The target was a DUF1573 domain-containing protein from Saprospirales.

Target sequence: MPLLLLLTALFTAYLPPETSVEWLSPTEHDFGEIDYNTPVTHFFEYRNTTGSPIVIDNVRPGCGCTAPEWSVVPLEPDSTAALKVVYDARKVGYFRVPIKVYFSSQRKAERLYIEGEVVDRSKPSVDN

Starting minibinder sequence: GSELDYEMYTWYEVYREKLGGGDPAINKAFDAFLAAKTDAEKQKYLDEFLKEHQKAADKHPYED

The predicted pose of the binder on its target:
């Protein structure tokens, strides 16, 4: 657990945390510089830390530019799965998109982020 | 066959944990699955279970 999360957990020690998974990679992904109109893909891997099978009930990205894909097969305790996320890169410039993931075992969404910068190298510079 | 049984039982665990196990329509579909004699009938009632579970889960509030 990151040190900042430990500090906030101390402030909320009187409220039980609600978590169903361990994310096996960072919950924020930076694609860096990506080409215009060239979709990019990332997988957010997680492990079921509950004692029962779980599913993802829904995934809500913050924009239609992001397409999630996940299995509808329940994930057994201690097993792992991945949420696939495809960003369409159809708007030039910086992006940072939140992604809310709703597990069957908790009421609070898990939050992920993707970010990057879309560049269009087909357009010449006008700074003559 | 056994793959359908495994899927139904793991989904039943999800349902019990999320919704408490008291939904009459979901329970009816589960009982029909248990009584089914063919894989085609089992698939039919698994599909009905998932449909009824989704209806009930959609009414369950999430915290944003």
């Amino acid at each position: 657990m990151p040190l900042l999360l430990l500090l906030t957990a101390l402030f909320t020690a009187y409220l039980p945390p609600e978590t169903s998974v361990e994310w096996l990679s960072p919950t924020e992904h930076d694609f860096g510089e990506i080409d215009y109109n060239t979709p990019v893909t990332h997988f957010f891997e997680y492990r079921n830390t509950t004692g029962s099978p779980i599913v993802i009930d829904n995934v809500r990205p913050g924009c239609g530019c992001t397409a999630p894909e996940w299995s509808v097969v329940p994930l057994e305790p201690d097993s792992t799965a991945a949420l696939k996320v495809v960003y369409d890169a159809r708007k030039v410039g910086y992006f940072r998109v939140p992604i809310k993931v709703y597990f069957s075992s908790q009421r609070k969404a898990e939050r992920l982020y993707i970010e990057g910068e879309v560049v269009d190298r087909s357009k010449p510079s006008v700074d003559n | 066959g056994s793959e359908l049984d495994y899927e139904m039982y793991t989904w039943y665990e999800v349902y019990r944990e999320k919704l408490g196990g008291g939904d009459p329509a979901i329970n009816k579909a589960f009982d029909a699955f248990l009584a089914a004699k063919t894989d085609a009938e089992k698939q039919k009632y698994l599909d009905e279970f998932l449909k009824e579970h989704q209806k009930a889960a959609d009414k369950h509030p999430y915290e944003d």

Every structure and outcome here was predicted by computer, and none was tested by experiment.

## Positions 18 and 58

The first variant changed the binder's K to A at position 18, in helix 1, and D to N at position 58, in helix 3. The starting design had no reliable placement on the target, so neither old residue had contacts we could name.

The modelled interface improved greatly, and this became the working design. A18 grazed target D57, while binder N58 hydrogen-bonded to the target's own N58 and made a backbone hydrogen bond with its R60. Losing a negative charge near target D57 may have helped, but the mutations came together, so neither could claim the credit.

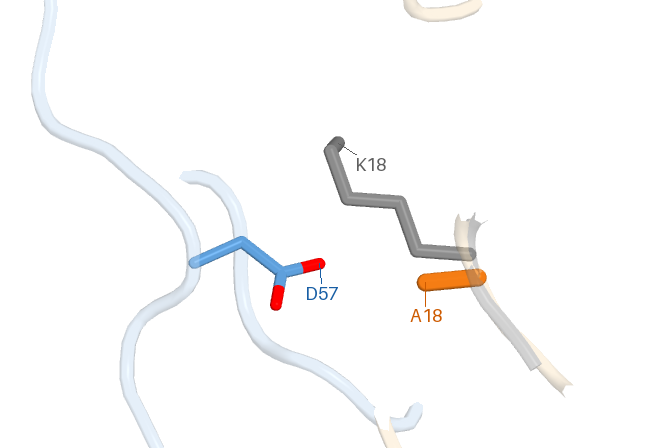
K to A at position 18 near target D57, with the old binder laid onto the new pose, the old side chain gray, the new one orange and target residues blue. Only one of the repeated predictions is pictured each time, with dashes for its possible hydrogen bonds; only those that persist from model to model count as bonds in the text.

## Positions 18 and 50

Next came A to G at position 18 and L to Y at position 50, in helix 3. The alanine had only brushed target D57, and the leucine had rested against target V72.

This variant scored far below the working design and could not be placed with confidence. Glycine tends to loosen a helix, and tyrosine may have been too bulky beside V72. Either could have been responsible.

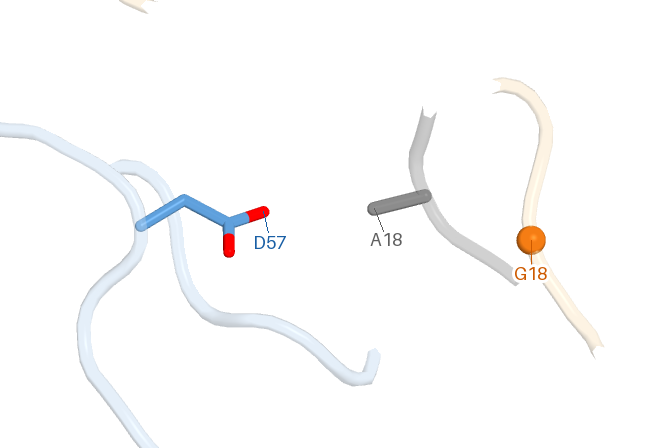
A to G at position 18 near target D57, with the variant laid onto the earlier design's pose.

## Positions 11 and 62

Here the mutations were W to V at position 11, in helix 1, and Y to N at position 62, in the loop after helix 3. The tryptophan had lain against target V55 and V72 and hydrogen-bonded to the V72 backbone. The tyrosine had touched target D57, N58, R60 and Y102.

Predicted binding was much weaker, with no dependable pose. Both aromatics had given way to small side chains, which probably removed too much contact surface.

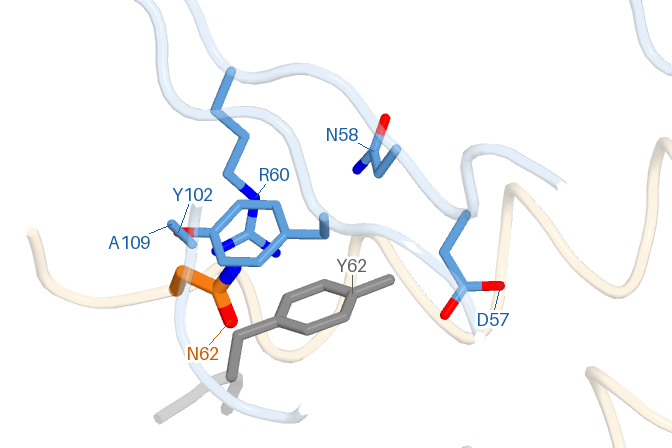
Y to N at position 62 near target D57, N58, R60 and Y102, with the variant laid onto the earlier design's pose.

## Positions 50 and 63

Now take L to N at position 50, with E to N at position 63 in the binder's terminal loop. L50 had met target V72, and E63 had leaned on target R107 and formed a salt bridge with it.

The modelled interface deteriorated sharply, and the binder's position became uncertain. Asparagine is a poor partner for a greasy valine and has no charge to offer an arginine, so both mutations were plausible causes.

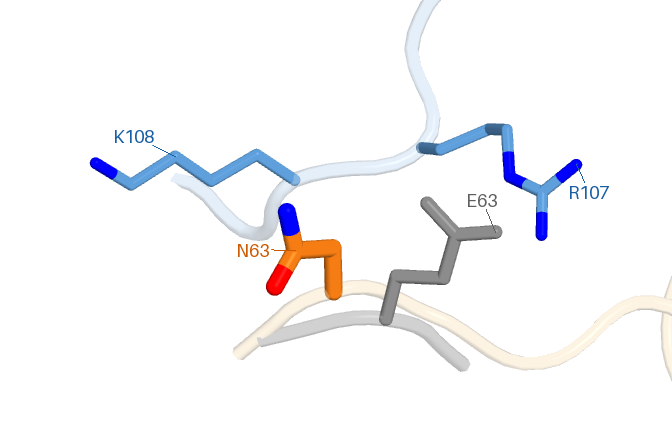
E to N at position 63, with target R107 and K108.

## Positions 7 and 62

This variant combined E to N at position 7, in helix 1, with Y to L at position 62. E7 had just reached target V73 and P74, while Y62 had spanned target D57, N58, R60 and Y102.

It scored below the working design. N7 settled against P74, and L62 kept R60 and Y102 but lost D57 and N58. Leucine's shorter reach was a likely cause, although the pair could not be separated.

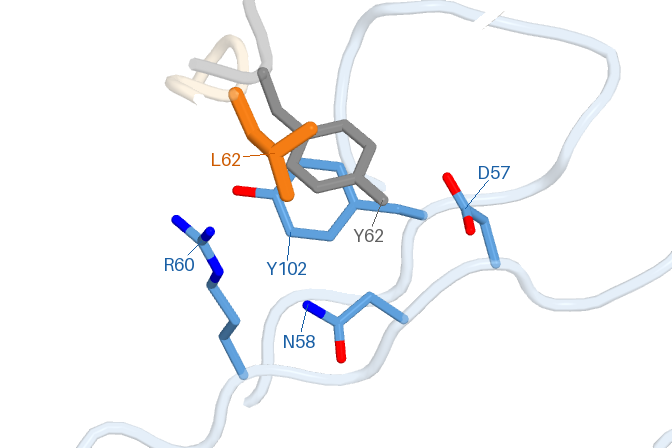
Y to L at position 62, with target D57, N58, R60 and Y102.

## Position 62

Then came a single mutation, Y to M at position 62, replacing the ring that lay against target D57, N58, R60 and Y102.

Predicted binding became far weaker. Like leucine, methionine held only R60 and Y102. Elsewhere, binder E7 gained contact with target P74, and binder V14 lost target V55. This suggested that the site needed tyrosine's broad ring more than hydrophobicity alone. The contacts did not clearly explain why the drop exceeded that of the leucine variant.

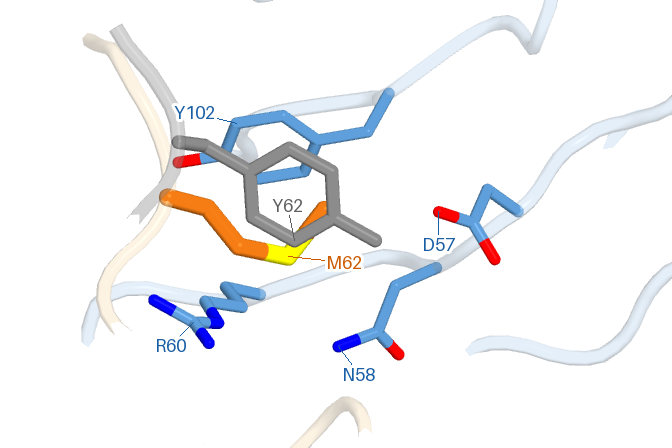
Y to M at position 62, with target D57, N58, R60 and Y102.

## Positions 14 and 63

The next pair was V to R at position 14, in helix 1, and E to D at position 63. V14 had nestled against target V55 and S104, and E63 had paired with target R107.

The variant fell far below the working design, with no trustworthy placement. Arginine may have crowded a spot suited to a compact nonpolar residue. Aspartate preserved the charge but may have been too short for the salt bridge.

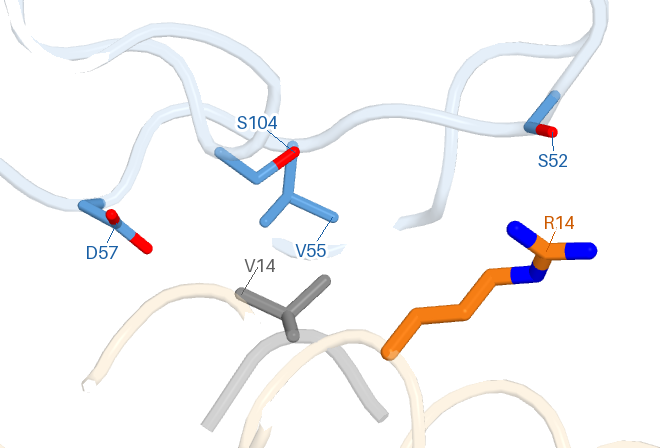
V to R at position 14 near target V55, D57 and S104, with the variant laid onto the earlier design's pose.

## Positions 14 and 63 again

The same sites took V to T at position 14 and E to R at position 63, replacing the valine beside target V55 and S104 and the glutamate bridged to target R107.

The modelled interface deteriorated greatly, and the pose was again unresolved. Threonine has roughly valine's shape but adds a polar hydroxyl, while arginine would face a like charge in R107. Either mismatch might have been enough.

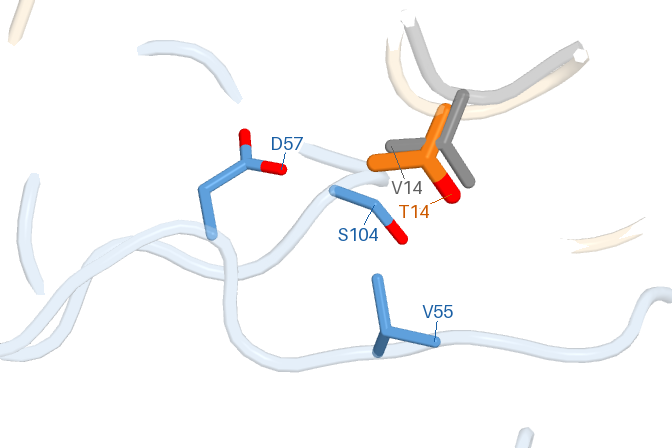
V to T at position 14 near target V55, D57 and S104, with the variant laid onto the earlier design's pose.

## Positions 18 and 57

Now consider A to R at position 18 and A to S at position 57, in helix 3. A18 had skimmed target D57. Binder A57 had touched target N58 and made a backbone hydrogen bond with target R60.

Predicted binding was much stronger, and both mutations entered the working design. R18 formed a salt bridge with target D57 and hydrogen-bonded to the backbone of target F103 and Q106. S57 kept alanine's contacts and added a hydrogen bond to target N58, and binder E7 settled onto target P74.

Both new residues may have contributed. The starting lysine at 18 had also been positive, so any benefit from arginine may have depended on its forked, hydrogen-bonding tip or on the changes in helix 3.

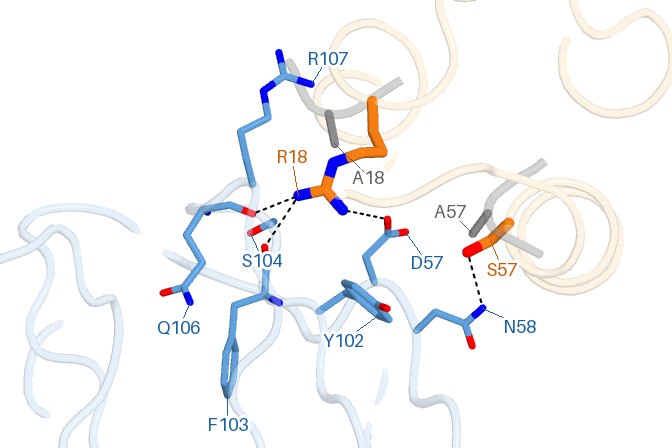
A to S at position 57 and A to R at position 18, with target D57, N58, F103 and Q106.

## Position 58

A lone mutation followed, N to L at position 58. The binder's asparagine had hydrogen-bonded to target N58 and shared a backbone hydrogen bond with target R60.

This scored far below the working design. Leucine retained the backbone bond but lost the bond to target N58. Since the two side chains are similar in size, the amide's hydrogen bonding was probably what mattered.

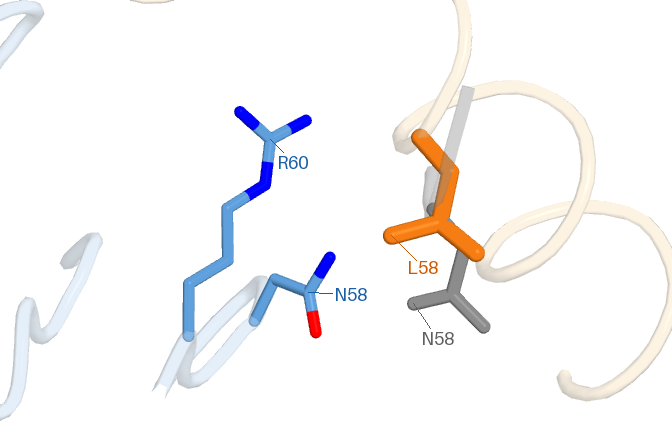
N to L at position 58, with target N58 and R60.

## Positions 58 and 62

Here we had N to R at position 58 and Y to R at position 62. The asparagine had bonded to target N58 and R60. The tyrosine had covered target D57, N58, R60 and Y102, by now also hydrogen-bonding to D57.

Predicted binding weakened greatly. R58 made only glancing contact with target N58 and R60. R62 formed a salt bridge with D57 and kept Y102, but let go of N58 and R60. The new charge pair apparently could not repay those losses, and target R60 may have repelled the arginines.

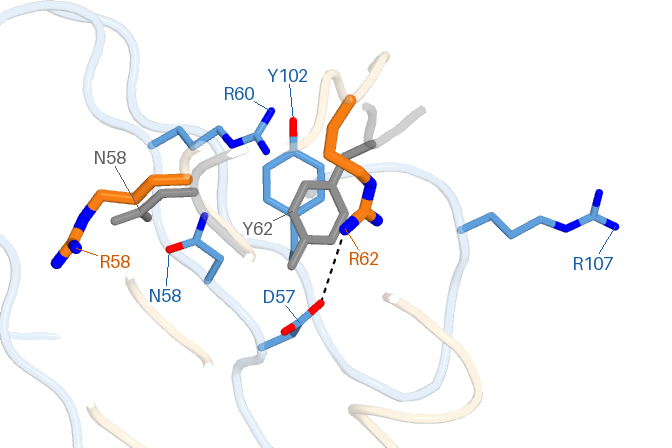
Y to R at position 62 and N to R at position 58, with target D57, N58, R60 and Y102.

## Positions 56 and 59

Helix 3 next took A to Y at position 56 and K to E at position 59. A56 had made no lasting contact with the target, and K59 had only grazed target R60.

The modelled interface deteriorated. Neither new residue engaged the target steadily, even though glutamate might have attracted R60. Binder N58 lost its backbone bond with R60, and binder E63 no longer lay against target R107. The cost seemed indirect, perhaps a shift in the end of the helix and the loop beyond it.

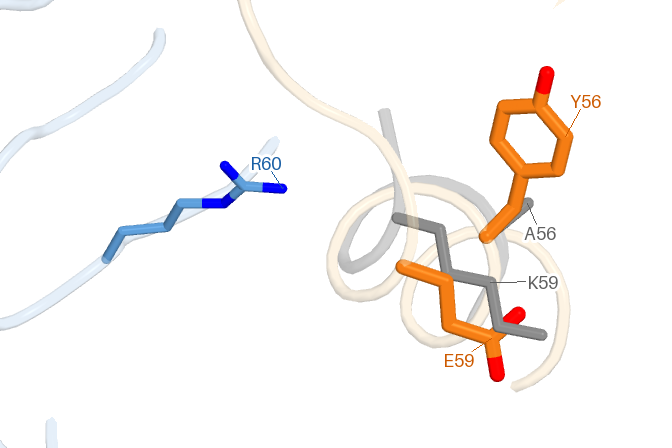
K to E at position 59 and A to Y at position 56, with target R60.

## Positions 7 and 54

This variant carried E to R at position 7 and Q to N at position 54, in helix 3. E7 had rested on target P74, and Q54 had hydrogen-bonded to target N58.

It scored about level with the working design, which was kept. R7 lightly touched target V73 and P74, N54 lightly touched target N58 and W70, and binder Y6 stopped resting on target E76. The lost contacts seemed dispensable, unless the mutations had offset each other.

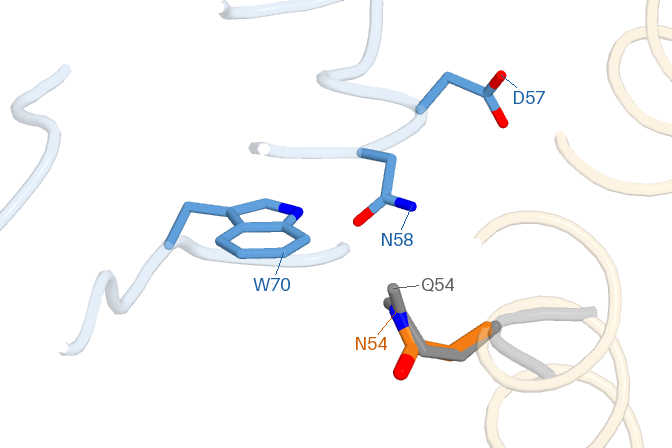
Q to N at position 54, with target D57, N58 and W70.

## Positions 6 and 11

In helix 1 came Y to V at position 6 and W to F at position 11. Y6 had lain along target P53, P74 and E76, hydrogen-bonding to E76. W11 had covered target V55, D57 and V72, with its bond to the V72 backbone.

The variant scored far below the working design. V6 made no stable contact. F11 kept V55 and V72 but lost D57 and the hydrogen bond, having no ring NH to donate. Binder Y62 also slipped off target N58. Size and hydrogen bonding probably both counted, though each position's share remained unknown.

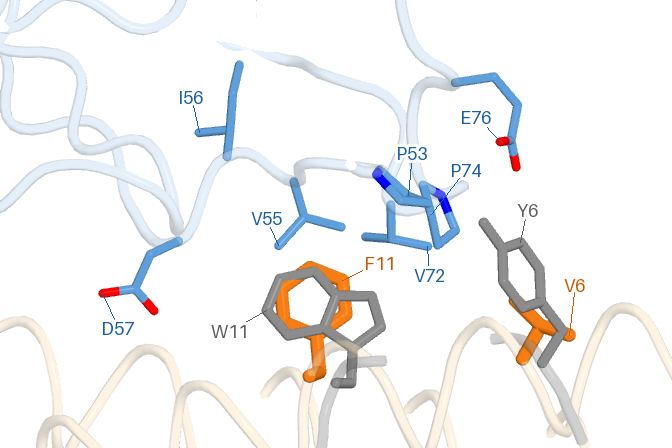
W to F at position 11 and Y to V at position 6, with target P53, V55, D57, V72, P74 and E76.

## Positions 7 and 50

Then came E to D at position 7 and L to I at position 50. The old residues had sat against target P74 and V72, respectively.

Predicted binding was weaker. Both new residues kept those partners, but binder Q54 lost its hydrogen bond to target N58. That bond had also vanished in the position 54 variant without evident cost, so the contacts gave no clear explanation. Aspartate and isoleucine are less favorable in helices than the residues they replaced, which may have played a part.

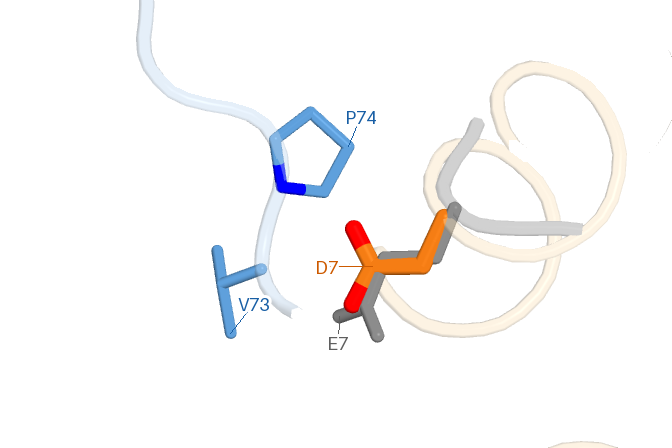
E to D at position 7, with target V73 and P74.

## Position 53

Next was H to Y at position 53, in helix 3, where the histidine had hydrogen-bonded to target D57.

The modelled interface improved, and this variant became the working design. Tyrosine lay against D57 without the hydrogen bond, and binder V14 also came into contact with D57. A closer fit around that aspartate, which already had binder R18 and Y62 as polar partners, probably outweighed the lost bond.

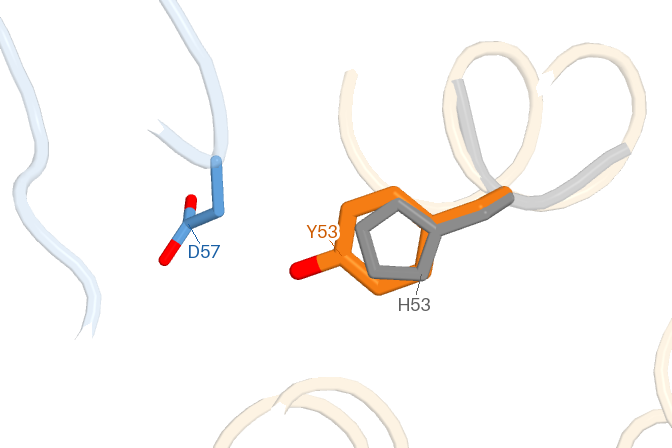
H to Y at position 53, with target D57.

## Position 59

This variant changed K to R at position 59, where the lysine had made only faint contact with target R60.

Predicted binding was essentially unchanged, and the lysine stayed. Arginine touched R60 just as faintly, as one might expect when the charge is preserved at the edge of an interface.

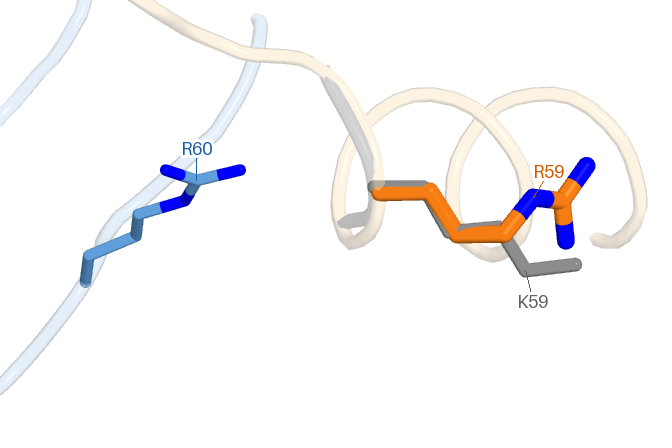
K to R at position 59, with target R60.

## What the predictions favored

The best design carried K to R at position 18, H to Y at position 53, A to S at position 57 and D to N at position 58. It scored far above the start, with a confidently predicted interface.

Final sequence: GSELDYEMYTWYEVYRERLGGGDPAINKAFDAFLAAKTDAEKQKYLDEFLKEYQKASNKHPYED

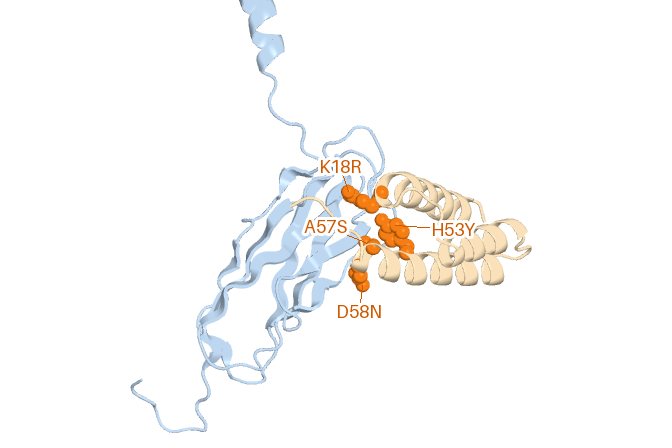
The whole final complex, with the target pale blue, the binder pale orange and the side chains that differ from the start as orange spheres.

So what did this target want? Over its nonpolar patch of P53, V55, V72 and P74, the predictions favored large aromatics able to hydrogen-bond at binder positions 6 and 11, with valine at 14 and leucine at 50. Those preferences came from paired mutations, so each was tentative.

Around target D57, they favored arginine at binder position 18 and tyrosine at 53. Target N58 was best served by small polar side chains, serine at 57 and asparagine at 58, with backbone hydrogen bonds to target R60 alongside. In the binder's loop, the predictions favored tyrosine at 62, reaching from target D57 to Y102, and an acidic tail, with E63 paired to target R107 and D64 to target K100.

Binder positions 7, 54 and 59 tolerated some substitutions, though not every variant there held level. The predictions argued against shrinking the interface aromatics, putting leucine at 58, placing positive charge at 58, 62 or 63, and giving up a broad, close fit for an isolated salt bridge.